# Nanobody design against a HicB family protein

The target is a HicB family protein from Gammaproteobacteria.

Target sequence: MQNTMTYKGYHGSVEISPEDNILFGQVLFISPLINYEAETAKGLEQAFQEAINAYLADCAQQDIQPEKPCKGSLNVRLGHDLHLAASIAAFQASTSTNEFIKRAVQKSVGL

Starting nanobody, numbered sequentially along the chain: QVQLQESGGGLVQPGGSLRLSCAASGTVNKYGTRGWYRQAPGKERELVASITAGDRANYAESVEGRFTISRDNVKNTLYLQMNSLKPEDTAMYYCRDGRFSSWGQGTQVTVSS

Computed backbone of the complex, before any changes:
């Protein structure tokens, strides 16, 4: 199971290193490399939030738009069988295949 | 990948001081947590100090009050000021630019009379 934290629209992983007796993680789904760590869960959340604040402050100082995670569009390889099945289901529901897939994903993730 | 170069180690008498430096280049963890570790002969590597993007520092109990971690974000350099050195501080010291970076060669600190 992979746990995540959320702050100001950003997501960060939560990972454990038993060897080093430390918690750690990284900010997900953006290109800048941001790795944080702490000895406690509360400390990890603080390190994550501080990293996001520093990233946003640096972007503001440079007059650069911060990168948002994910753009809302992606290419997906469904394969012949799944693509056909999804297309048929969308047709039967009087909607586009794109809209059908969007609704199916939305239901699966609970939005 | 990040490339790390530790320096500033050496031989010092008990009670002395050293300042370690770690220059980072490549894919640097600019906004993340960075730290210093050490490994004495026959022992496991241990965290000495870490610092967050908000300059919040954490220290191992054995060095608290004697060591100070700091950073220069412009030069991508991490520092460890070591005061009141003891023989038990003798170790190879490593910096780390986050947990996903590989280890460098380190810098040796030897405290003996």
């Amino acid at each position: 199971m992979q746990n995540t934290m959320t702050y100001k629209g950003y997501h960060g992983s939560v990972e454990i290193s038993p060897e080093d007796n430390i918690l750690f993680g990284q900010v997900l789904f953006i290109s800048p490399l941001i790795n944080y760590e702490a000895e406690t869960a509360k400390g990890l959340e603080q390190a994550f939030q501080e990293a996001i604040n520093a990233y946003l402050a640096d972007c503001a100082q440079q007059d650069i738009q911060p990168e948002k995670p994910c753009k809302g569009s992606l290419n997906v390889r469904l394969g012949h069988d799944l693509h056909l099945a999804a297309s048929i289901a969308a047709f039967q529901a009087s909607t586009s295949t794109n809209e059908f897939i969007k609704r199916a994903v939305q239901k699966s993730v609970g939005l | 990948q990040v490339q790390l170069q530790e320096s500033g180690g050496g031989l010092v008498q008990p009670g002395g001081s050293l300042r370690l430096s770690c220059a980072a280049s490549g894919t640097v963890n600019k906004y993340g947590t960075r730290g210093w570790y050490r490994q004495a002969p026959g022992k496991e590597r241990e965290l000495v100090a870490s610092i967050t993007a908000g300059d919040r520092a954490n220290y191992a109990e054995s060095v608290e009050g004697r060591f100070t971690i700091s950073r220069d974000n412009v030069k991508n350099t991490l520092y460890l000021q070591m005061n009141s050195l003891k023989p038990e501080d003798t170790a190879m010291y490593y910096c780390r630019d986050g947990r996903f970076s590989s280890w460098g060669q380190g810098t040796q600190v030897t405290v003996s009379s």

All structures and binding outcomes here are computed predictions, not measurements.

## 1. Asp55 to Asn, Asp97 to Asn, Phe100 to Ala

In the nanobody's CDR3, Phe100 rests against target Phe24, Gln26 and Asn35, and Asp97 grazes Asn35. Asp55 in CDR2 has no consistent contact. The combination is predicted to be advantageous and becomes the baseline.

Asn55 stays clear of the target, Asn97 brushes Leu33 and Ala100 only skims Asn35. Shedding negative charge near an acidic surface may help, but no mutation can be credited individually.

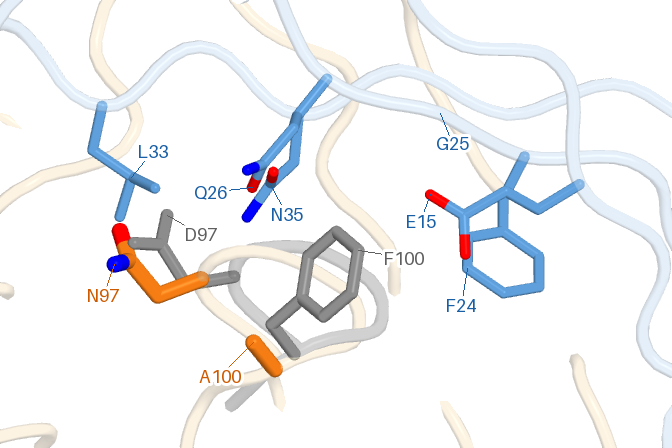
Phe100 to Ala and Asp97 to Asn near target Phe24, Gln26, Leu33 and Asn35, with old side chains gray, new ones orange and target residues blue. Throughout, dashed lines are the polar contacts of just the one model drawn; the text counts only contacts that most of the models share.

## 2. Thr33 to Glu

Thr33 in CDR1 lies along a target strand, pairing backbones with Asn35, packing against Tyr36 and Glu37, and hydrogen bonding to the Glu37 backbone. Glutamate is predicted to be severely damaging.

No reliable binding pose emerges. A longer, charged side chain probably fits poorly against the strand.

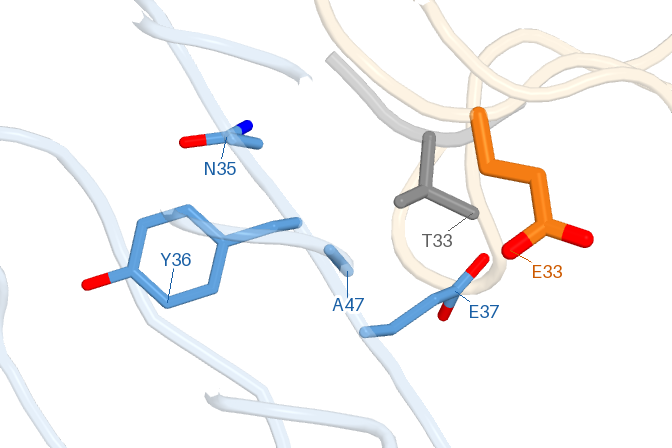
Thr33 to Glu beside target Asn35, Tyr36 and Glu37.

## 3. Thr52 to Ser

Thr52 in CDR2 meets a target helix, packing against Ala47 and hydrogen bonding to Glu50. This mutation is predicted to be damaging.

Serine keeps the hydrogen bond but loses Ala47, suggesting that threonine's methyl group provides useful packing.

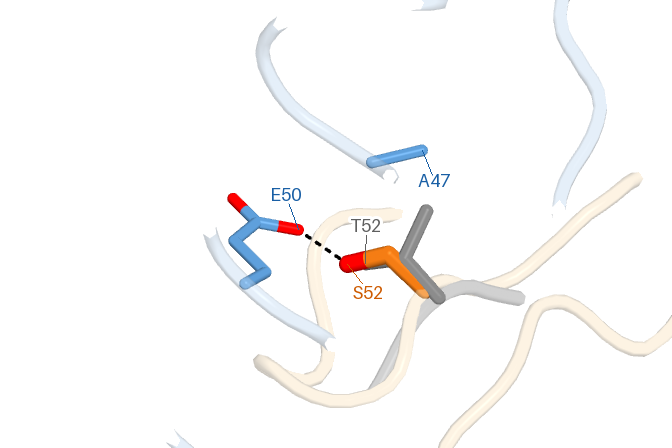
Thr52 to Ser with target Ala47 and Glu50.

## 4. Gly54 to Arg

Gly54 in CDR2 makes only glancing contact with target Glu50. Arginine here is predicted to be strongly damaging.

It merely brushes Glu50 and Asn53, forming no salt bridge. Elsewhere, binder Arg99 loses target Ile22, while binder Leu47 gains packing against Glu39 and Arg96 a salt bridge to Asp20. These shifts do not explain so large a drop.

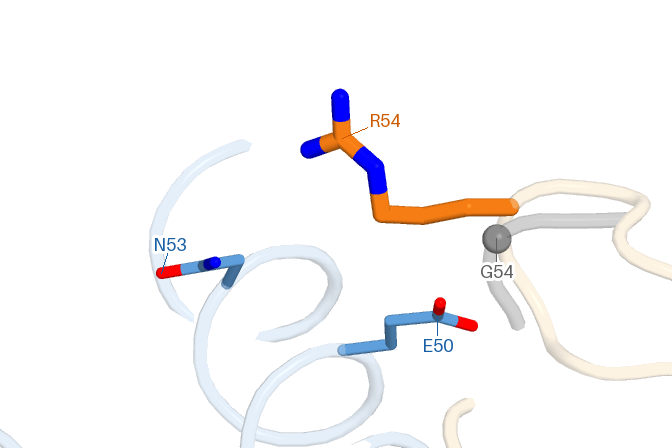
Gly54 to Arg near target Glu50 and Asn53.

## 5. Asn29 to His, Asn58 to His, Arg99 to Ile

Asn29 in CDR1 packs against target Asn35 and hydrogen bonds to its backbone, while Asn58 in CDR2 grazes Glu39. Arg99 in CDR3 forms salt bridges with Asp20 and Glu37, hydrogen bonds to Ser17, and packs against Asp20, Ile22 and Phe24. Together, the mutations are predicted to be very damaging.

The variant has no credible pose. Isoleucine cannot make arginine's salt bridges, though either histidine could also contribute.

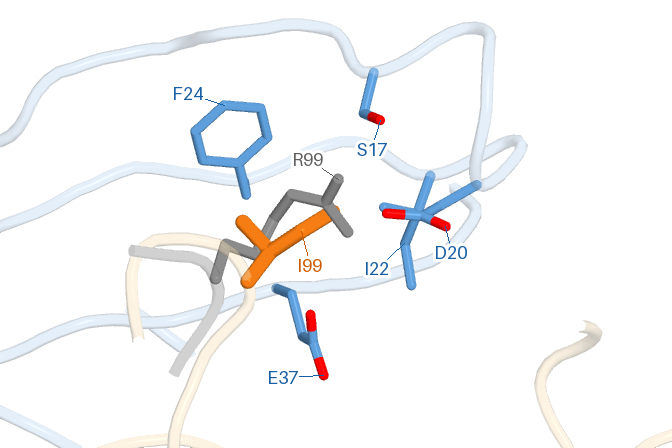
Arg99 to Ile among target Ser17, Asp20, Ile22, Phe24 and Glu37.

## 6. Thr52 to Lys

The baseline's Thr52 contacts target Ala47 and donates a hydrogen bond to Glu50. Lysine is predicted to be highly damaging.

The binding pose becomes uncertain. Although its charge complements Glu50, lysine is probably too long for a site suited to threonine.

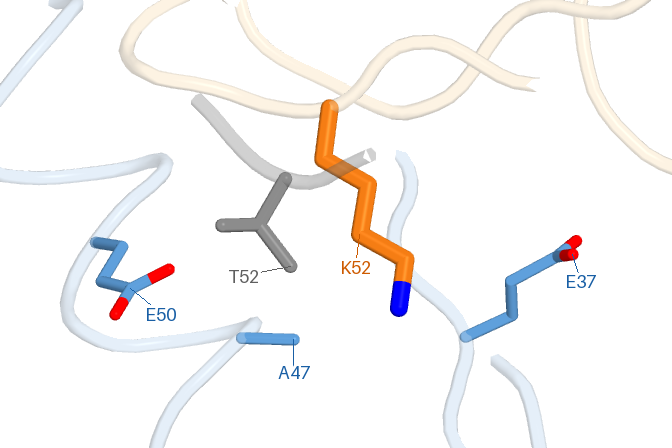
Thr52 to Lys near target Glu37, Ala47 and Glu50.

## 7. Val28 to Ile, Tyr31 to Leu, Ser50 to Gly

Tyr31 in CDR1 packs against target Ile34 and the helix residues Ala54, Tyr55 and Asp58, also hydrogen bonding to Asp58. Binder Val28 and Ser50 lightly touch Leu33 and Glu37, respectively. This set is predicted to be severely damaging.

No dependable pose remains. Losing tyrosine's ring and hydroxyl is a plausible cause, but is not tested alone.

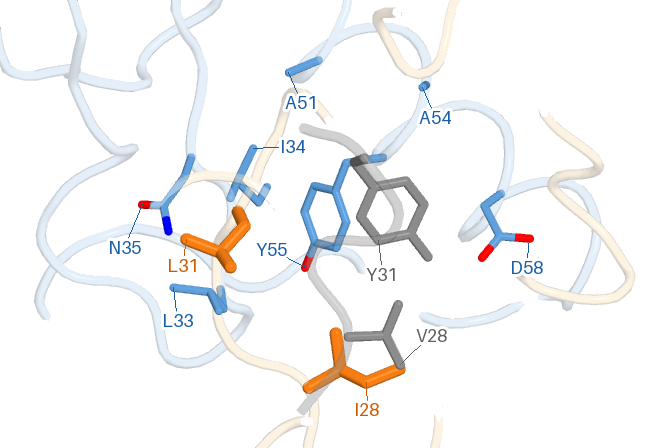
Tyr31 to Leu and Val28 to Ile, overlaid on the earlier design's pose, near target Leu33, Ile34, Tyr55 and Asp58.

## 8. Gly54 to Glu

Gly54 sits at the edge of contact with target Glu50. Glutamate is predicted to be advantageous, and this variant is the new baseline.

Glu54 packs against Glu50, as binder Thr52 now does too. The closer fit may outweigh repulsion between the like charges. Charge alone would have favored arginine.

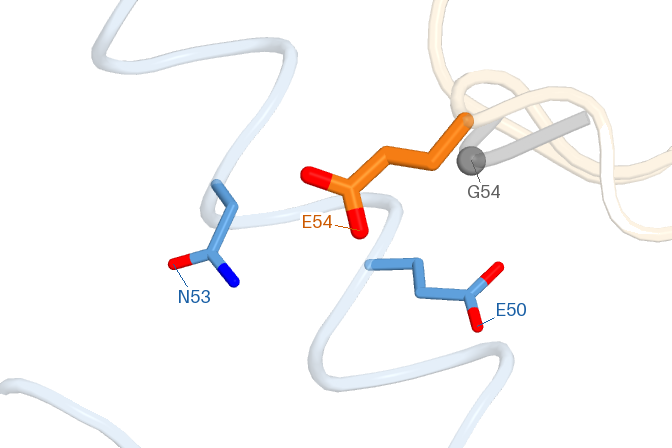
Gly54 to Glu near target Glu50 and Asn53.

## 9. Thr33 to Leu

Thr33 follows the target strand from Asn35 to Glu37. Replacing it with leucine is predicted to be very damaging.

The nanobody finds no convincing pose. Like glutamate, leucine lacks the hydroxyl and compact shape that probably suit this strand.

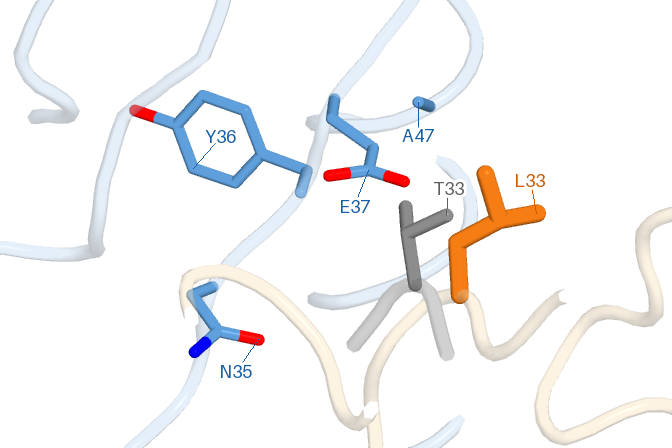
Thr33 to Leu against target Asn35, Tyr36 and Glu37.

## 10. Val28 to Trp, Gly32 to Ile, Thr33 to Ser

In CDR1, Val28 skims target Leu33, Gly32 brushes Ile34, Asn35 and Ala51, and Thr33 pairs with the strand. The variant is predicted to be strongly damaging.

Its placement is unresolved. Serine retains a hydroxyl, but the missing methyl group or crowding from the larger neighbors could be responsible.

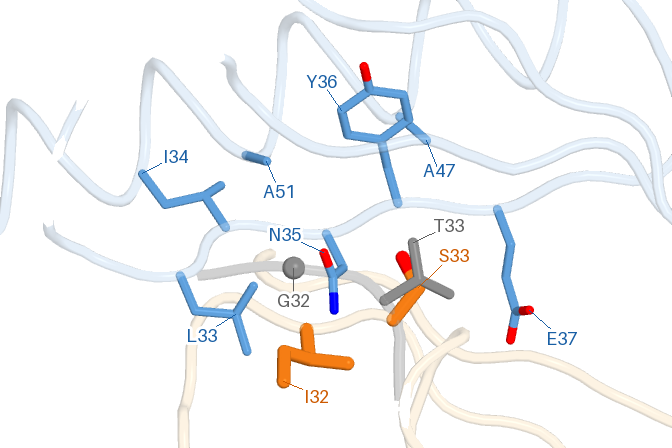
Thr33 to Ser and Gly32 to Ile near target Ile34, Asn35, Tyr36, Glu37 and Ala51.

## 11. Asn29 to Leu

Asn29 lies against target Asn35 and hydrogen bonds to its backbone. Leucine is predicted to be highly damaging.

Leu29 packs against Leu33 instead, and binder Ala53 gains contact with Ala51. However, binder Thr27 loses Leu33, and hydrogen bonds from binder Tyr37 to Glu37 and Arg99 to Ser17 disappear. Asparagine's amide appears to help position the loop.

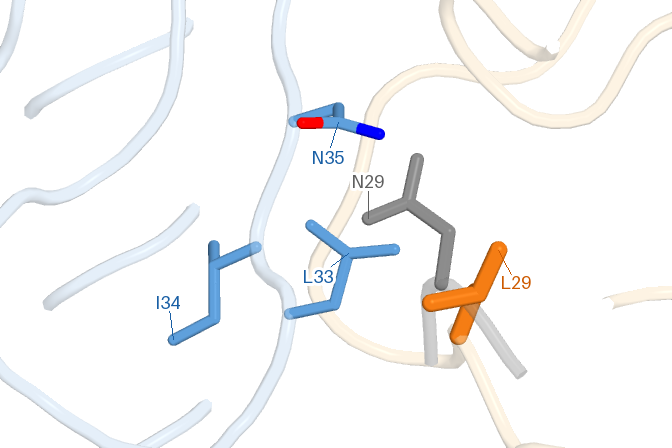
Asn29 to Leu beside target Leu33, Ile34 and Asn35.

## 12. Glu54 to Thr

Glu54 packs against the like-charged target Glu50. The change to threonine is predicted to be damaging.

Thr54 hydrogen bonds to Glu50, but binder Arg56 loses its packing against Gln46. Glutamate may support the CDR2 arrangement better than threonine, glycine or arginine.

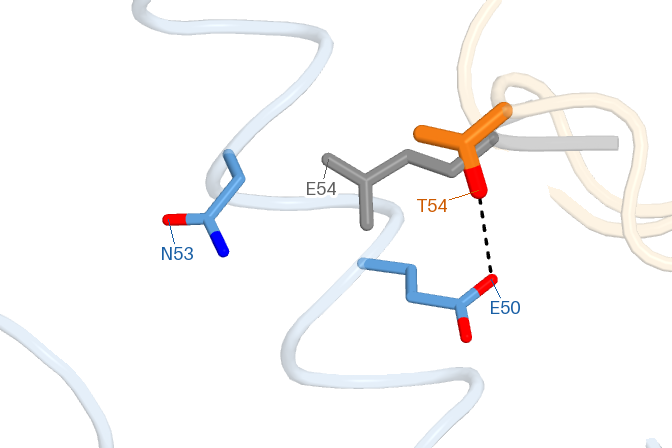
Glu54 to Thr near target Glu50 and Asn53.

## 13. Lys30 to Tyr, Ser50 to Pro, Glu54 to Asp

Lys30 in CDR1 forms a salt bridge with target Asp58. In CDR2, Ser50 grazes Glu37 and Glu54 rests against Glu50. These mutations are predicted to be severely damaging.

No trustworthy pose results. The lost salt bridge, backbone strain from proline or aspartate's shorter reach could each contribute.

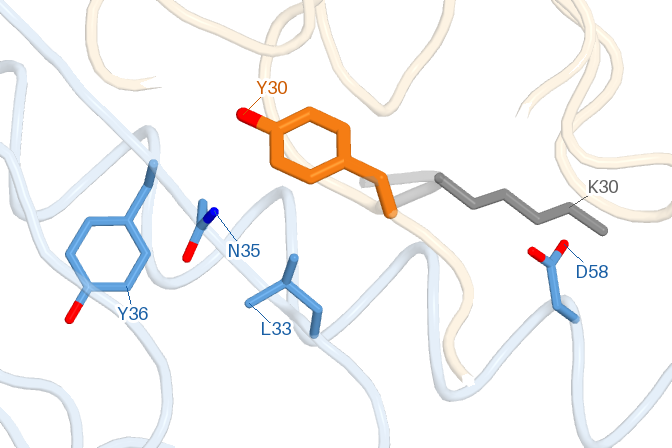
Lys30 to Tyr with target Leu33, Asn35, Tyr36 and Asp58.

## 14. Asn58 to Phe

In the current baseline, Asn58 hydrogen bonds to target Glu39. Phenylalanine is predicted to be damaging.

The ring makes no lasting contact, and binder Arg56 loses its packing against Gln46. A small polar side chain likely suits the neighboring carboxylate better.

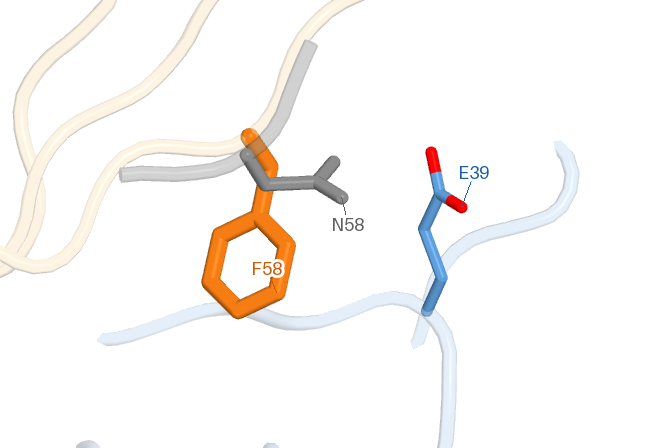
Asn58 to Phe near target Glu39.

## 15. Ala53 to Gly

Ala53 in CDR2 lightly contacts target Ala54. Glycine is predicted to be advantageous and joins the baseline.

Gly53 brushes Glu50 and Ala54, while binder Glu54 gains packing and a hydrogen bond with target Asn53. Removing the methyl group may let the loop settle against the helix.

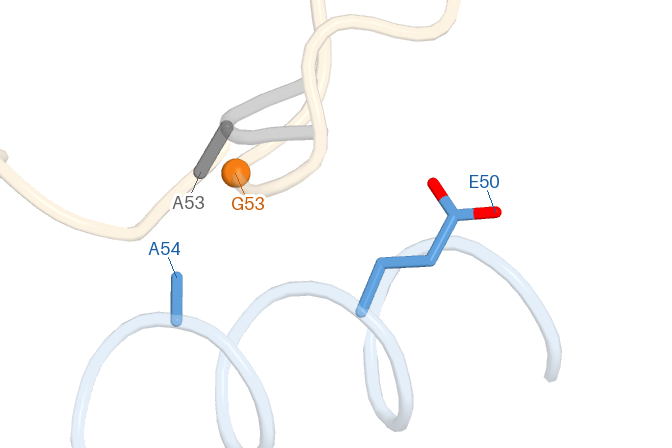
Ala53 to Gly beside target Glu50 and Ala54.

## 16. Thr33 to Ala

Thr33 hydrogen bonds to the backbones of target Asn35 and Glu37 and packs against Tyr36 and Glu37. Alanine is predicted to be very damaging.

No reliable pose is found. Since alanine is small, bulk alone cannot explain the losses here, and threonine's hydroxyl and branched shape probably both matter.

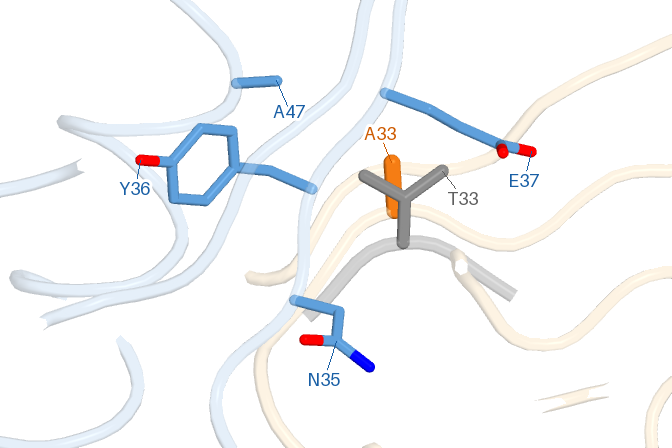
Thr33 to Ala along target Asn35, Tyr36 and Glu37.

## What the predictions favor

The best design is variant 15, carrying Ala53 to Gly, Gly54 to Glu, Asp55 to Asn, Asp97 to Asn and Phe100 to Ala. It is predicted to bind much better than the starting nanobody, with moderate confidence in the modelled interface.

Final sequence: QVQLQESGGGLVQPGGSLRLSCAASGTVNKYGTRGWYRQAPGKERELVASITGENRANYAESVEGRFTISRDNVKNTLYLQMNSLKPEDTAMYYCRNGRASSWGQGTQVTVSS

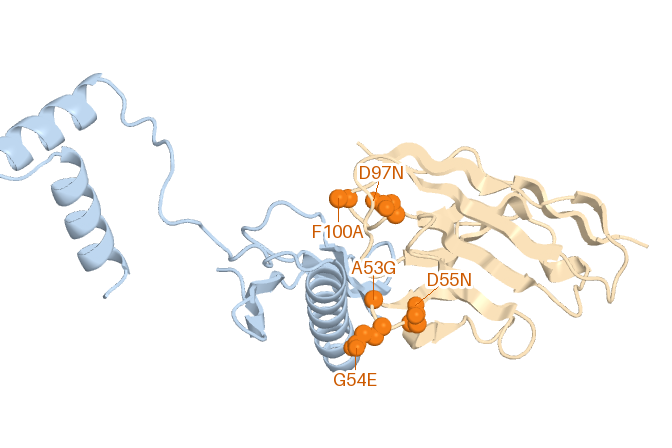
The final complex, with the target pale blue, the binder pale orange and side chains that differ from the start as orange spheres.

Along the target's Asn35 to Glu37 strand, the predictions favor precise hydrogen bonding from binder Thr33 and Asn29. Framework Tyr37 bonds to Glu37, and the backbones of Arg99 and Ala100 to Asn35.

Against the target helix, they favor threonine at binder position 52, glycine at 53 and glutamate at 54, with a polar residue at 58 nearby. Binder Tyr31 supplies aromatic packing, while Lys30, Arg56 and Arg99 pair with target Asp58, Glu50 and Asp20, respectively. These side chains look worth keeping, though none is tested alone.

The predictions argue against replacing Thr33 or Thr52, swapping Asn29 or Asn58 for hydrophobic residues, and adding positive charge at 52 or 54 simply because target Glu50 is close.